Researcher: A methionine at the end of a target helix sits among the binder's hydrophobic side chains. The target is a DUF4332 domain-containing protein from Thermoleptolyngbya, possibly just one domain of it, and the design is a 73-residue minibinder.

Target sequence: MPPKSRETLPQPIRSCNWAIAQLPGLSAENLDLLHRAGFKTTLEFWQRTQTPAQRHNLAAHLQLHPKYVNKWAALCDLARIPAVGCTYCGLLLHTGIISVQQLADTPLPKLHRQLMRLQIATMQRQDLCPPLGDVSLWVEQARQLGPTRR

Starting design: SSPTLEEEFAERLDDAAEEEPERPEFAELRDLLREYDALDEEEDAERKREVKRKIAMLLPPVEDLFFAYLQEQ

Predicted structure:
Amino acid sequence: MPPKSRETLPQPIRSCNWAIAQLPGLSAENLDLLHRAGFKTTLEFWQRTQTPAQRHNLAAHLQLHPKYVNKWAALCDLARIPAVGCTYCGLLLHTGIISVQQLADTPLPKLHRQLMRLQIATMQRQDLCPPLGDVSLWVEQARQLGPTRR
Amino acid sequence: SSPTLEEEFAERLDDAAEEEPERPEFAELRDLLREYDALDEEEDAERKREVKRKIAMLLPPVEDLFFAYLQEQ
């Protein structure tokens, strides 16, 4: 089936938004802390943690080491990518990717090798690595969400 | 036998799950890995893909807890 020609520009993908409870690795204590501070969704958290000053100020308000807020901000940013979501944002973080922009700028072969290395080094299970086609979609969607300049 | 730094993750995960039941993530990942390996590639393909996604989601939190567990050994 040929695509319809009336569409001259692709529709931009939109940031996905998840309940904050869906973030991987969020302890029950920290989830309660975030809820009491007024954070219900990943997009809300990401929007209020855009700058280092915002992250440091929030960490101080929550009486947490800044590393927790920095980690959650990165996870929430990556989770905006539809094919990544809360399912793969943690895996990307552990390969050293901390933002949608960084993912968009990462060469696909390098990213896939880093993911494969992580699965082998941790579990000795290269069969559990996401396939190259899935990882390609992550990078493509990151490019569609991120700013176009380098 | 001599101790090695190359013990497989699965064996150490089993130990962590038994020794620290208050950290349910260890047992959860162990059970997912066992299910994944027991599922048939053809007859159970959809479930096997679902379990694989759950493993991918759970592995990074488990890695963080696992490093803390190893520090306490």

Modeller: That is the target's Met123. Every structure and binding effect we discuss is computed, not measured.

Researcher: The binder's Phe9, in its first helix, rests against the target's Thr122 and Met123. Any binding benefit from F9T?

Modeller: None. It's a large predicted liability, and the mutant has no reliable bound pose. A short, polar threonine probably cannot cover the surface the ring does.

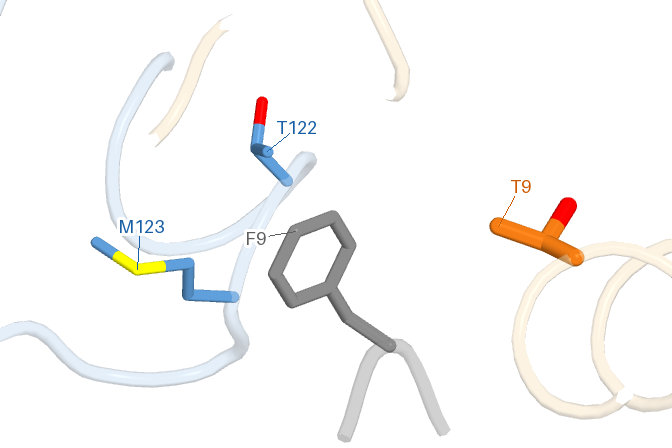
F9T overlaid on the earlier pose near the target's Thr122 and Met123, with the old side chain gray, the new one orange and target residues blue. Here and below, any dashes link polar atoms that lie close in one sampled model; the discussion ignores those that don't recur across predictions.

Researcher: The binder's Asp64, in the third helix, forms a salt bridge with the target's Lys71 and a hydrogen bond with His94. Does D64Q improve or worsen binding?

Modeller: It's predicted to worsen it greatly, leaving the placement uncertain. Glutamine can hydrogen-bond, but it is longer and neutral, so the charge pairing with Lys71 may be what's missing.

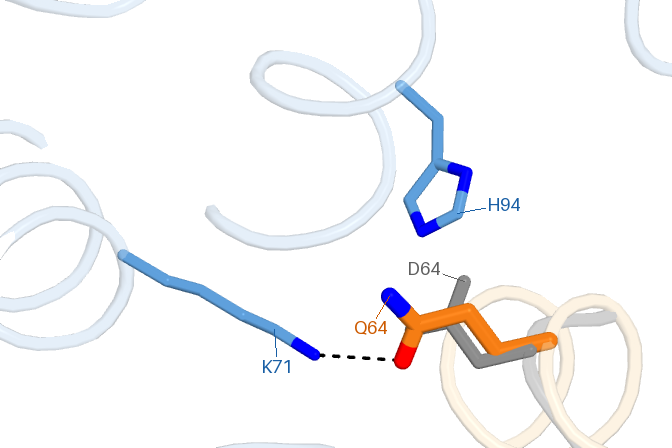
D64Q with the target's Lys71 and His94.

Researcher: The binder's Leu59, on the same helix, touches the target's Met123. Does L59V improve complementarity?

Modeller: No, computed binding is far worse. Valine touches the target's Leu91, Leu118 and Thr122 as well as Met123, but the binder's Lys52 and Met57 lose their hydrogen bonds to the target backbone. The shorter, branched side chain may reseat the helix at their expense.

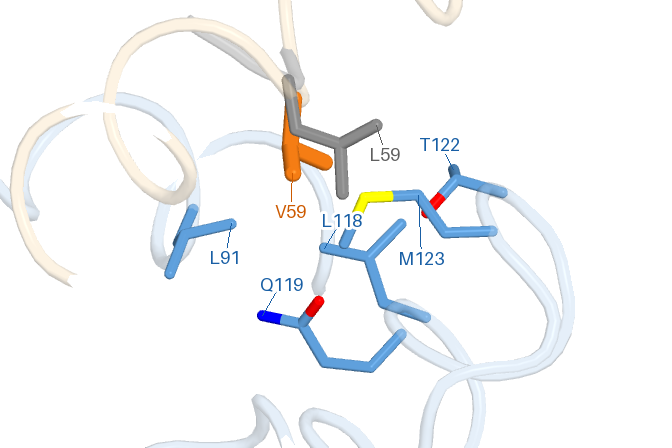
L59V among the target's Leu91, Leu118, Thr122 and Met123.

Researcher: The binder's Ile55 lies against Leu128 in a target loop. Tell me plainly whether I55F helps or harms.

Modeller: It harms predicted binding badly. The ring keeps Leu128 and reaches the target's Met123, while the binder's Met57 loses touch with the target's Pro24. The extra bulk may nudge the helix out of position.

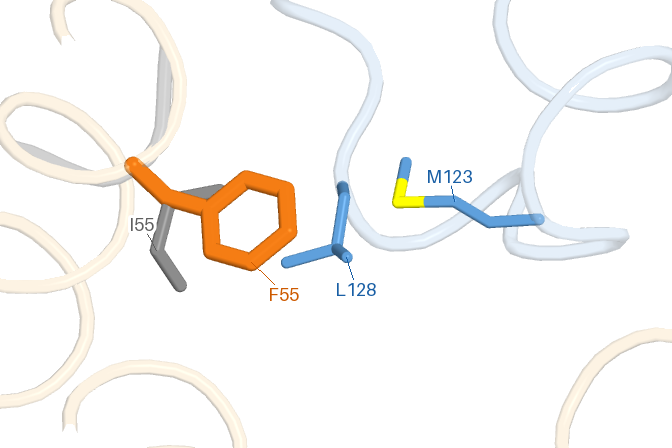
I55F beside the target's Met123 and Leu128.

Researcher: The binder's Ala56 sits against the target's Tyr88. Before I put A56S on the order sheet, does it hurt binding?

Modeller: Yes, predicted binding suffers severely, and no dependable complex emerges. Serine adds only a hydroxyl, but burying one without a partner could be costly.

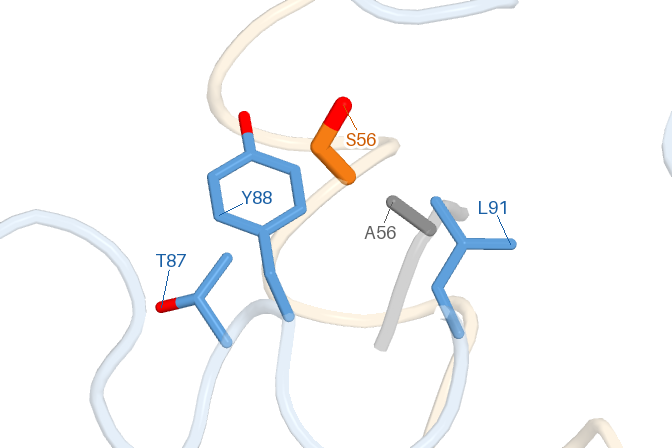
A56S near the target's Thr87, Tyr88 and Leu91.

Researcher: In the second helix, the binder's Asp37 makes a salt bridge with the target's Arg125. Is there anything to gain from D37W?

Modeller: No, it's a major liability in the prediction, with no clear docking position. Tryptophan replaces a compact acid with a bulky, neutral ring, which presumably costs the pairing with Arg125.

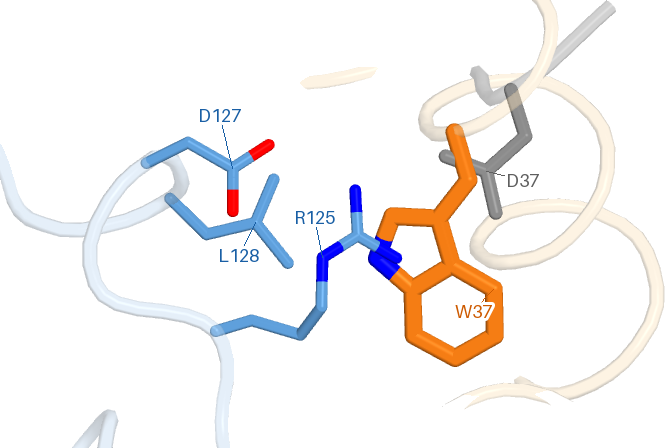
D37W overlaid on the earlier pose, with the target's Arg125, Asp127 and Leu128.

Researcher: D37E keeps the negative charge that faces the target's Arg125. Can you tell me whether it improves or worsens binding?

Modeller: It worsens predicted binding sharply, and the pose is again uncertain. Charge alone seems insufficient, since one extra methylene may misplace the carboxylate.

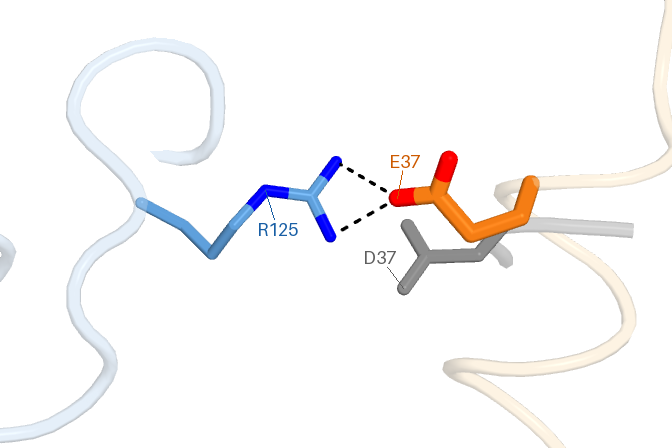
D37E with the target's Arg125.

Researcher: The binder's Pro61, in the third helix, nestles against the target's loop at Pro24 and Gly25. Does P61R make a better fit?

Modeller: No, modelled binding is much worse, with no settled arrangement. A long, charged arginine may fit poorly against that loop, and removing proline could also change the helix's local shape.

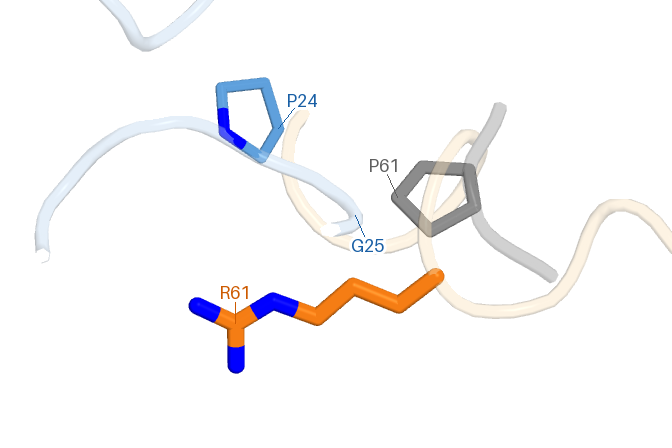
P61R beside the target's Pro24 and Gly25.

Researcher: The binder's Lys52 hydrogen-bonds to the backbone of the target's Asp127 and leans on Leu128. Does K52L help or harm?

Modeller: It's expected to do serious harm, and the binder can't be placed reliably. Leucine could supply hydrophobic contact, but it has no amino group for the backbone carbonyl, which is the likely loss.

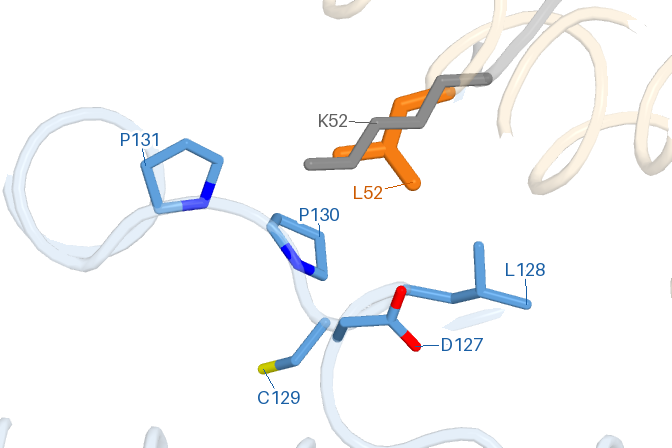
K52L along the target's loop from Asp127 to Pro131.

Researcher: The binder's Leu33, in the second helix, touches the target's Met123. Before I order L33F, would it hurt binding?

Modeller: Yes, predicted binding drops steeply, without a credible pose. Both residues are hydrophobic, so I suspect the rigid ring is the wrong size or shape for this spot.

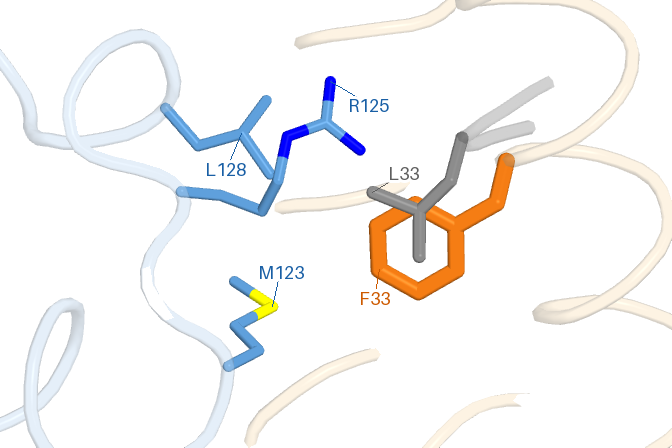
L33F near the target's Met123, Arg125 and Leu128.

Researcher: The binder's Arg53, in the third helix, lies along the target's Thr87. Any benefit from R53G?

Modeller: None, the predicted cost is large. Glycine only grazes the target's Thr87 and Tyr88. The binder's Met57 loses its backbone hydrogen bond to Thr87, and its Pro60 and Pro61 lose contact with the target's Leu91 and Pro24, respectively. Glycine probably both removes packing and loosens the helix.

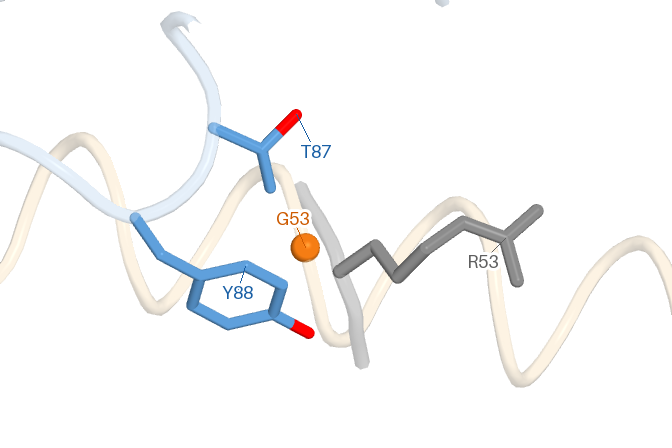
R53G with the target's Thr87 and Tyr88.

Researcher: The binder's Pro60 fits against a target helix at Gly90, Leu91 and His94. Is binding better or worse with P60E?

Modeller: Far worse, by prediction. Glutamate forms a salt bridge with the target's Lys71, hydrogen-bonds to His94 and touches Pro24. But the packing on Gly90 and Leu91 goes, as do the binder's hydrogen bonds from Met57 to Thr87 and Glu63 to Thr122. The new polar contacts apparently can't replace proline's compact fit.

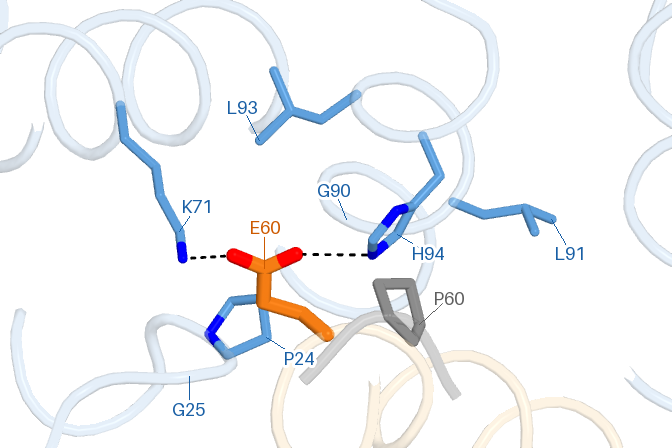
P60E among the target's Pro24, Lys71, Gly90, Leu91 and His94.

Researcher: Back at the binder's Ala56, which touches the target's Tyr88, does A56Y improve complementarity?

Modeller: No, computed binding worsens greatly, and no convincing complex forms. A tyrosine probably has too little room where a methyl group fits.

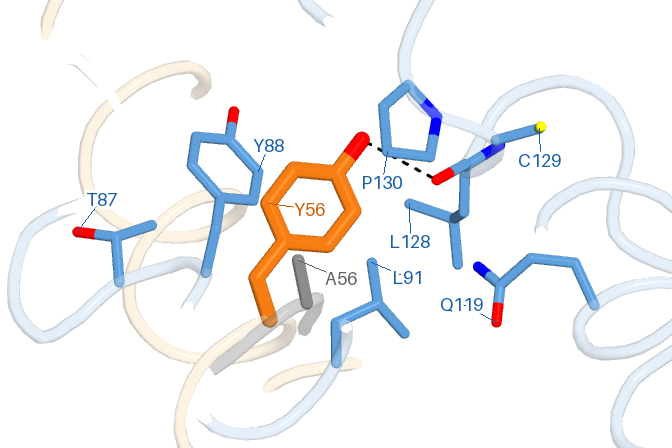
A56Y near the target's Thr87, Tyr88, Leu91 and Leu128.

Researcher: D37Y puts a phenol in place of the binder's acid that pairs with the target's Arg125. Plainly, does it help or harm?

Modeller: It harms predicted binding heavily, leaving the pose unresolved. Taken with tryptophan and glutamate, that suggests the position needs both aspartate's charge and its short reach.

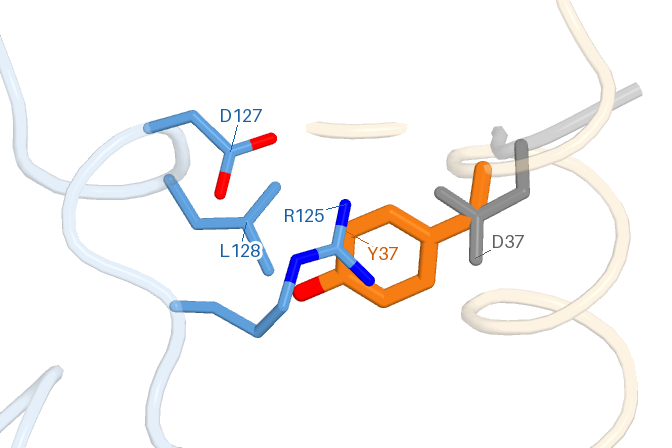
D37Y overlaid on the earlier pose, with the target's Arg125, Asp127 and Leu128.

Researcher: P60Y replaces the binder's proline against the target's Gly90, Leu91 and His94. Before it goes on the order sheet, does it hurt?

Modeller: Yes, modelled binding suffers a great deal. Tyrosine keeps Gly90 and His94 and reaches the target's Pro24, Gly25, Leu75 and Leu93, but leaves Leu91. The binder's Met57 comes away from Pro24, and its Glu63 from Thr122. As with glutamate, a larger residue seems to disturb its neighbours' fit.

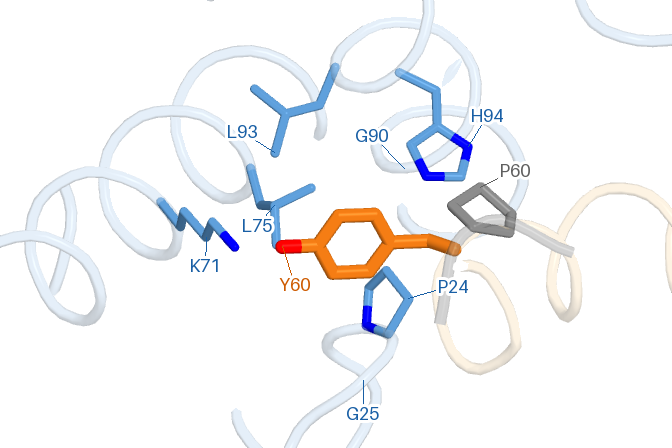
P60Y among the target's Pro24, Gly25, Leu75, Gly90, Leu93 and His94.

Researcher: A56G removes the binder's methyl group against the target's Tyr88. Any binding benefit there?

Modeller: None. It's a severe predicted liability, with no trustworthy pose. Alongside serine and tyrosine, this suggests a need for a small, nonpolar side chain that also supports the helix.

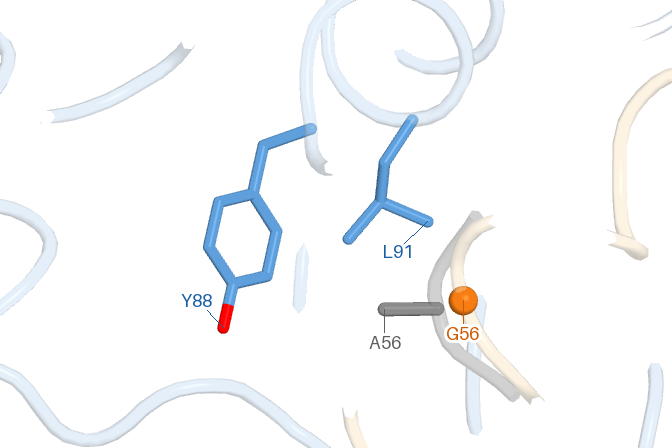
A56G overlaid on the earlier pose, with the target's Tyr88 and Leu91.

Researcher: The binder's Met57 touches the target's Pro24, Cys86 and Thr87, and shares a backbone hydrogen bond with Thr87. Can you tell me whether M57Y improves or worsens binding?

Modeller: It improves predicted binding, so this mutant replaces the starting sequence as the best design so far. Tyrosine still packs against those residues, and it also touches the target's Gln22 and Leu23 and hydrogen-bonds to their backbone. The ring probably fills the space between the loops while positioning its hydroxyl at exposed backbone groups.

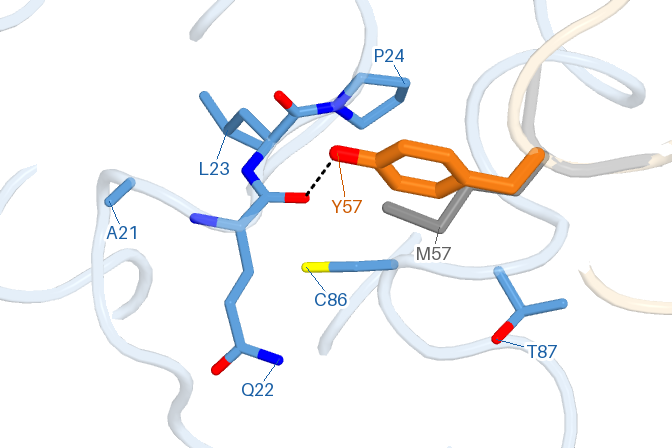
M57Y with the target's Gln22, Leu23, Pro24, Cys86 and Thr87.

Researcher: The binder's Glu6, in the first helix, only brushes the target's Met123 and Gln124. With M57Y in place, does E6L improve complementarity?

Modeller: No, predicted binding is far worse than for the best design so far, and the placement becomes uncertain. Such light contacts don't explain a loss that large.

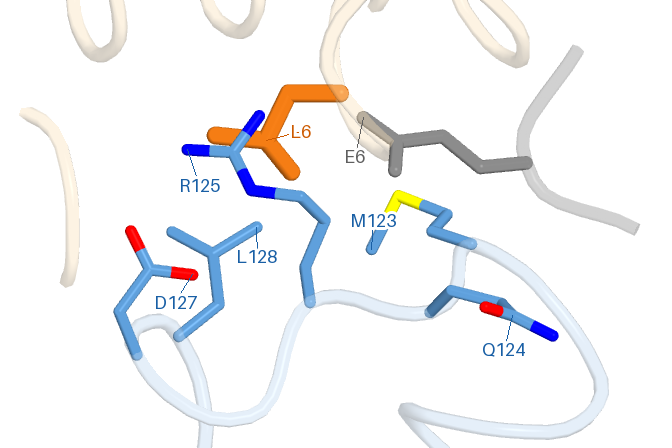
E6L overlaid on the earlier pose, near the target's Met123, Gln124 and Arg125.

Researcher: The binder's Glu63, in the third helix, packs against the target's His94 and Thr122 and hydrogen-bonds to both. Tell me plainly whether adding E63L to the M57Y design helps or harms.

Modeller: It helps, according to the prediction, and is carried forward. Leucine gives up the hydrogen bonds but keeps the packing, and the binder's Ala10 now touches the target's Gln124. Glutamate's bonds may not have repaid the cost of partly burying its charge, a cost leucine avoids.

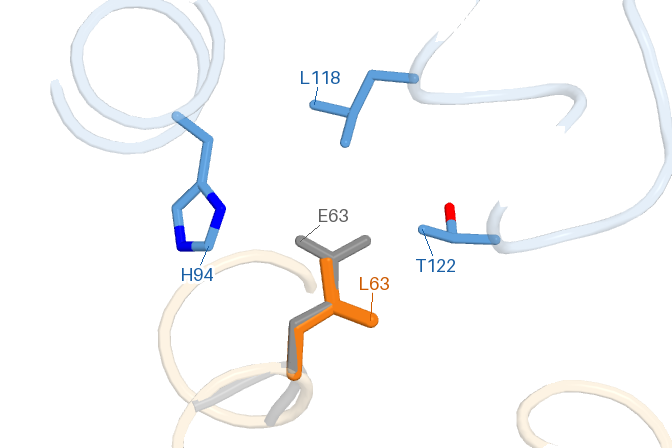
E63L with the target's His94, Leu118 and Thr122.

Researcher: Which design is best overall?

Modeller: M57Y/E63L, which has a confidently modelled interface and far better predicted binding than the starting design.

Final sequence: SSPTLEEEFAERLDDAAEEEPERPEFAELRDLLREYDALDEEEDAERKREVKRKIAYLLPPVLDLFFAYLQEQ

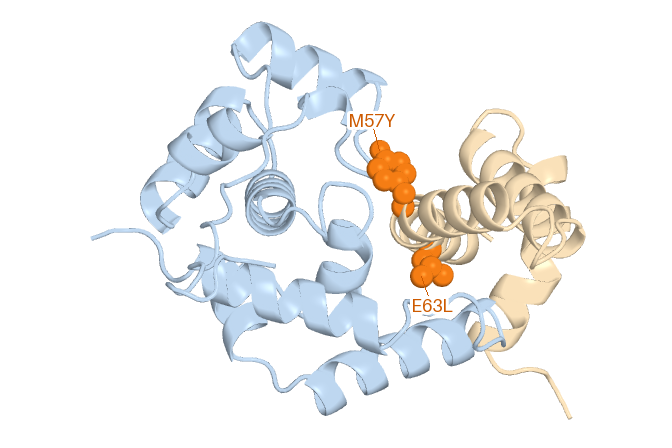
The whole final complex, with the target pale blue, the binder pale orange and the side chains changed by M57Y/E63L as orange spheres.

Researcher: What does this target want from a binder?

Modeller: The predictions favor a closely fitted third helix, supported by the other two. Around the target's Thr122, Met123 and Leu128, they favor hydrophobic side chains of particular sizes: the binder's Phe9, Leu33, Ile55 and Leu59. Compact residues suit the close approaches, with the binder's Ala56 against the target's Tyr88, Pro60 against Gly90 and Leu91, and Pro61 against Pro24 and Gly25.

The favored polar contacts pair the binder's Asp37 with the target's Arg125, Asp64 with Lys71 and His94, and Lys52 with the backbone at Asp127. The binder's Arg53 and Glu6 are also worth keeping, though Glu6's role is unclear. The predicted gains come from a tyrosine at binder position 57, reaching the target's backbone at Gln22 and Leu23, and a leucine at 63, against the target's His94 and Thr122.

The predictions argue against neutralizing or lengthening the salt-bridging aspartates, putting glycine at binder positions 53 or 56, and adding bulk at 33, 55, 56, 60 or 61. They also warn against trading the helix's overall fit for extra contacts at a single position.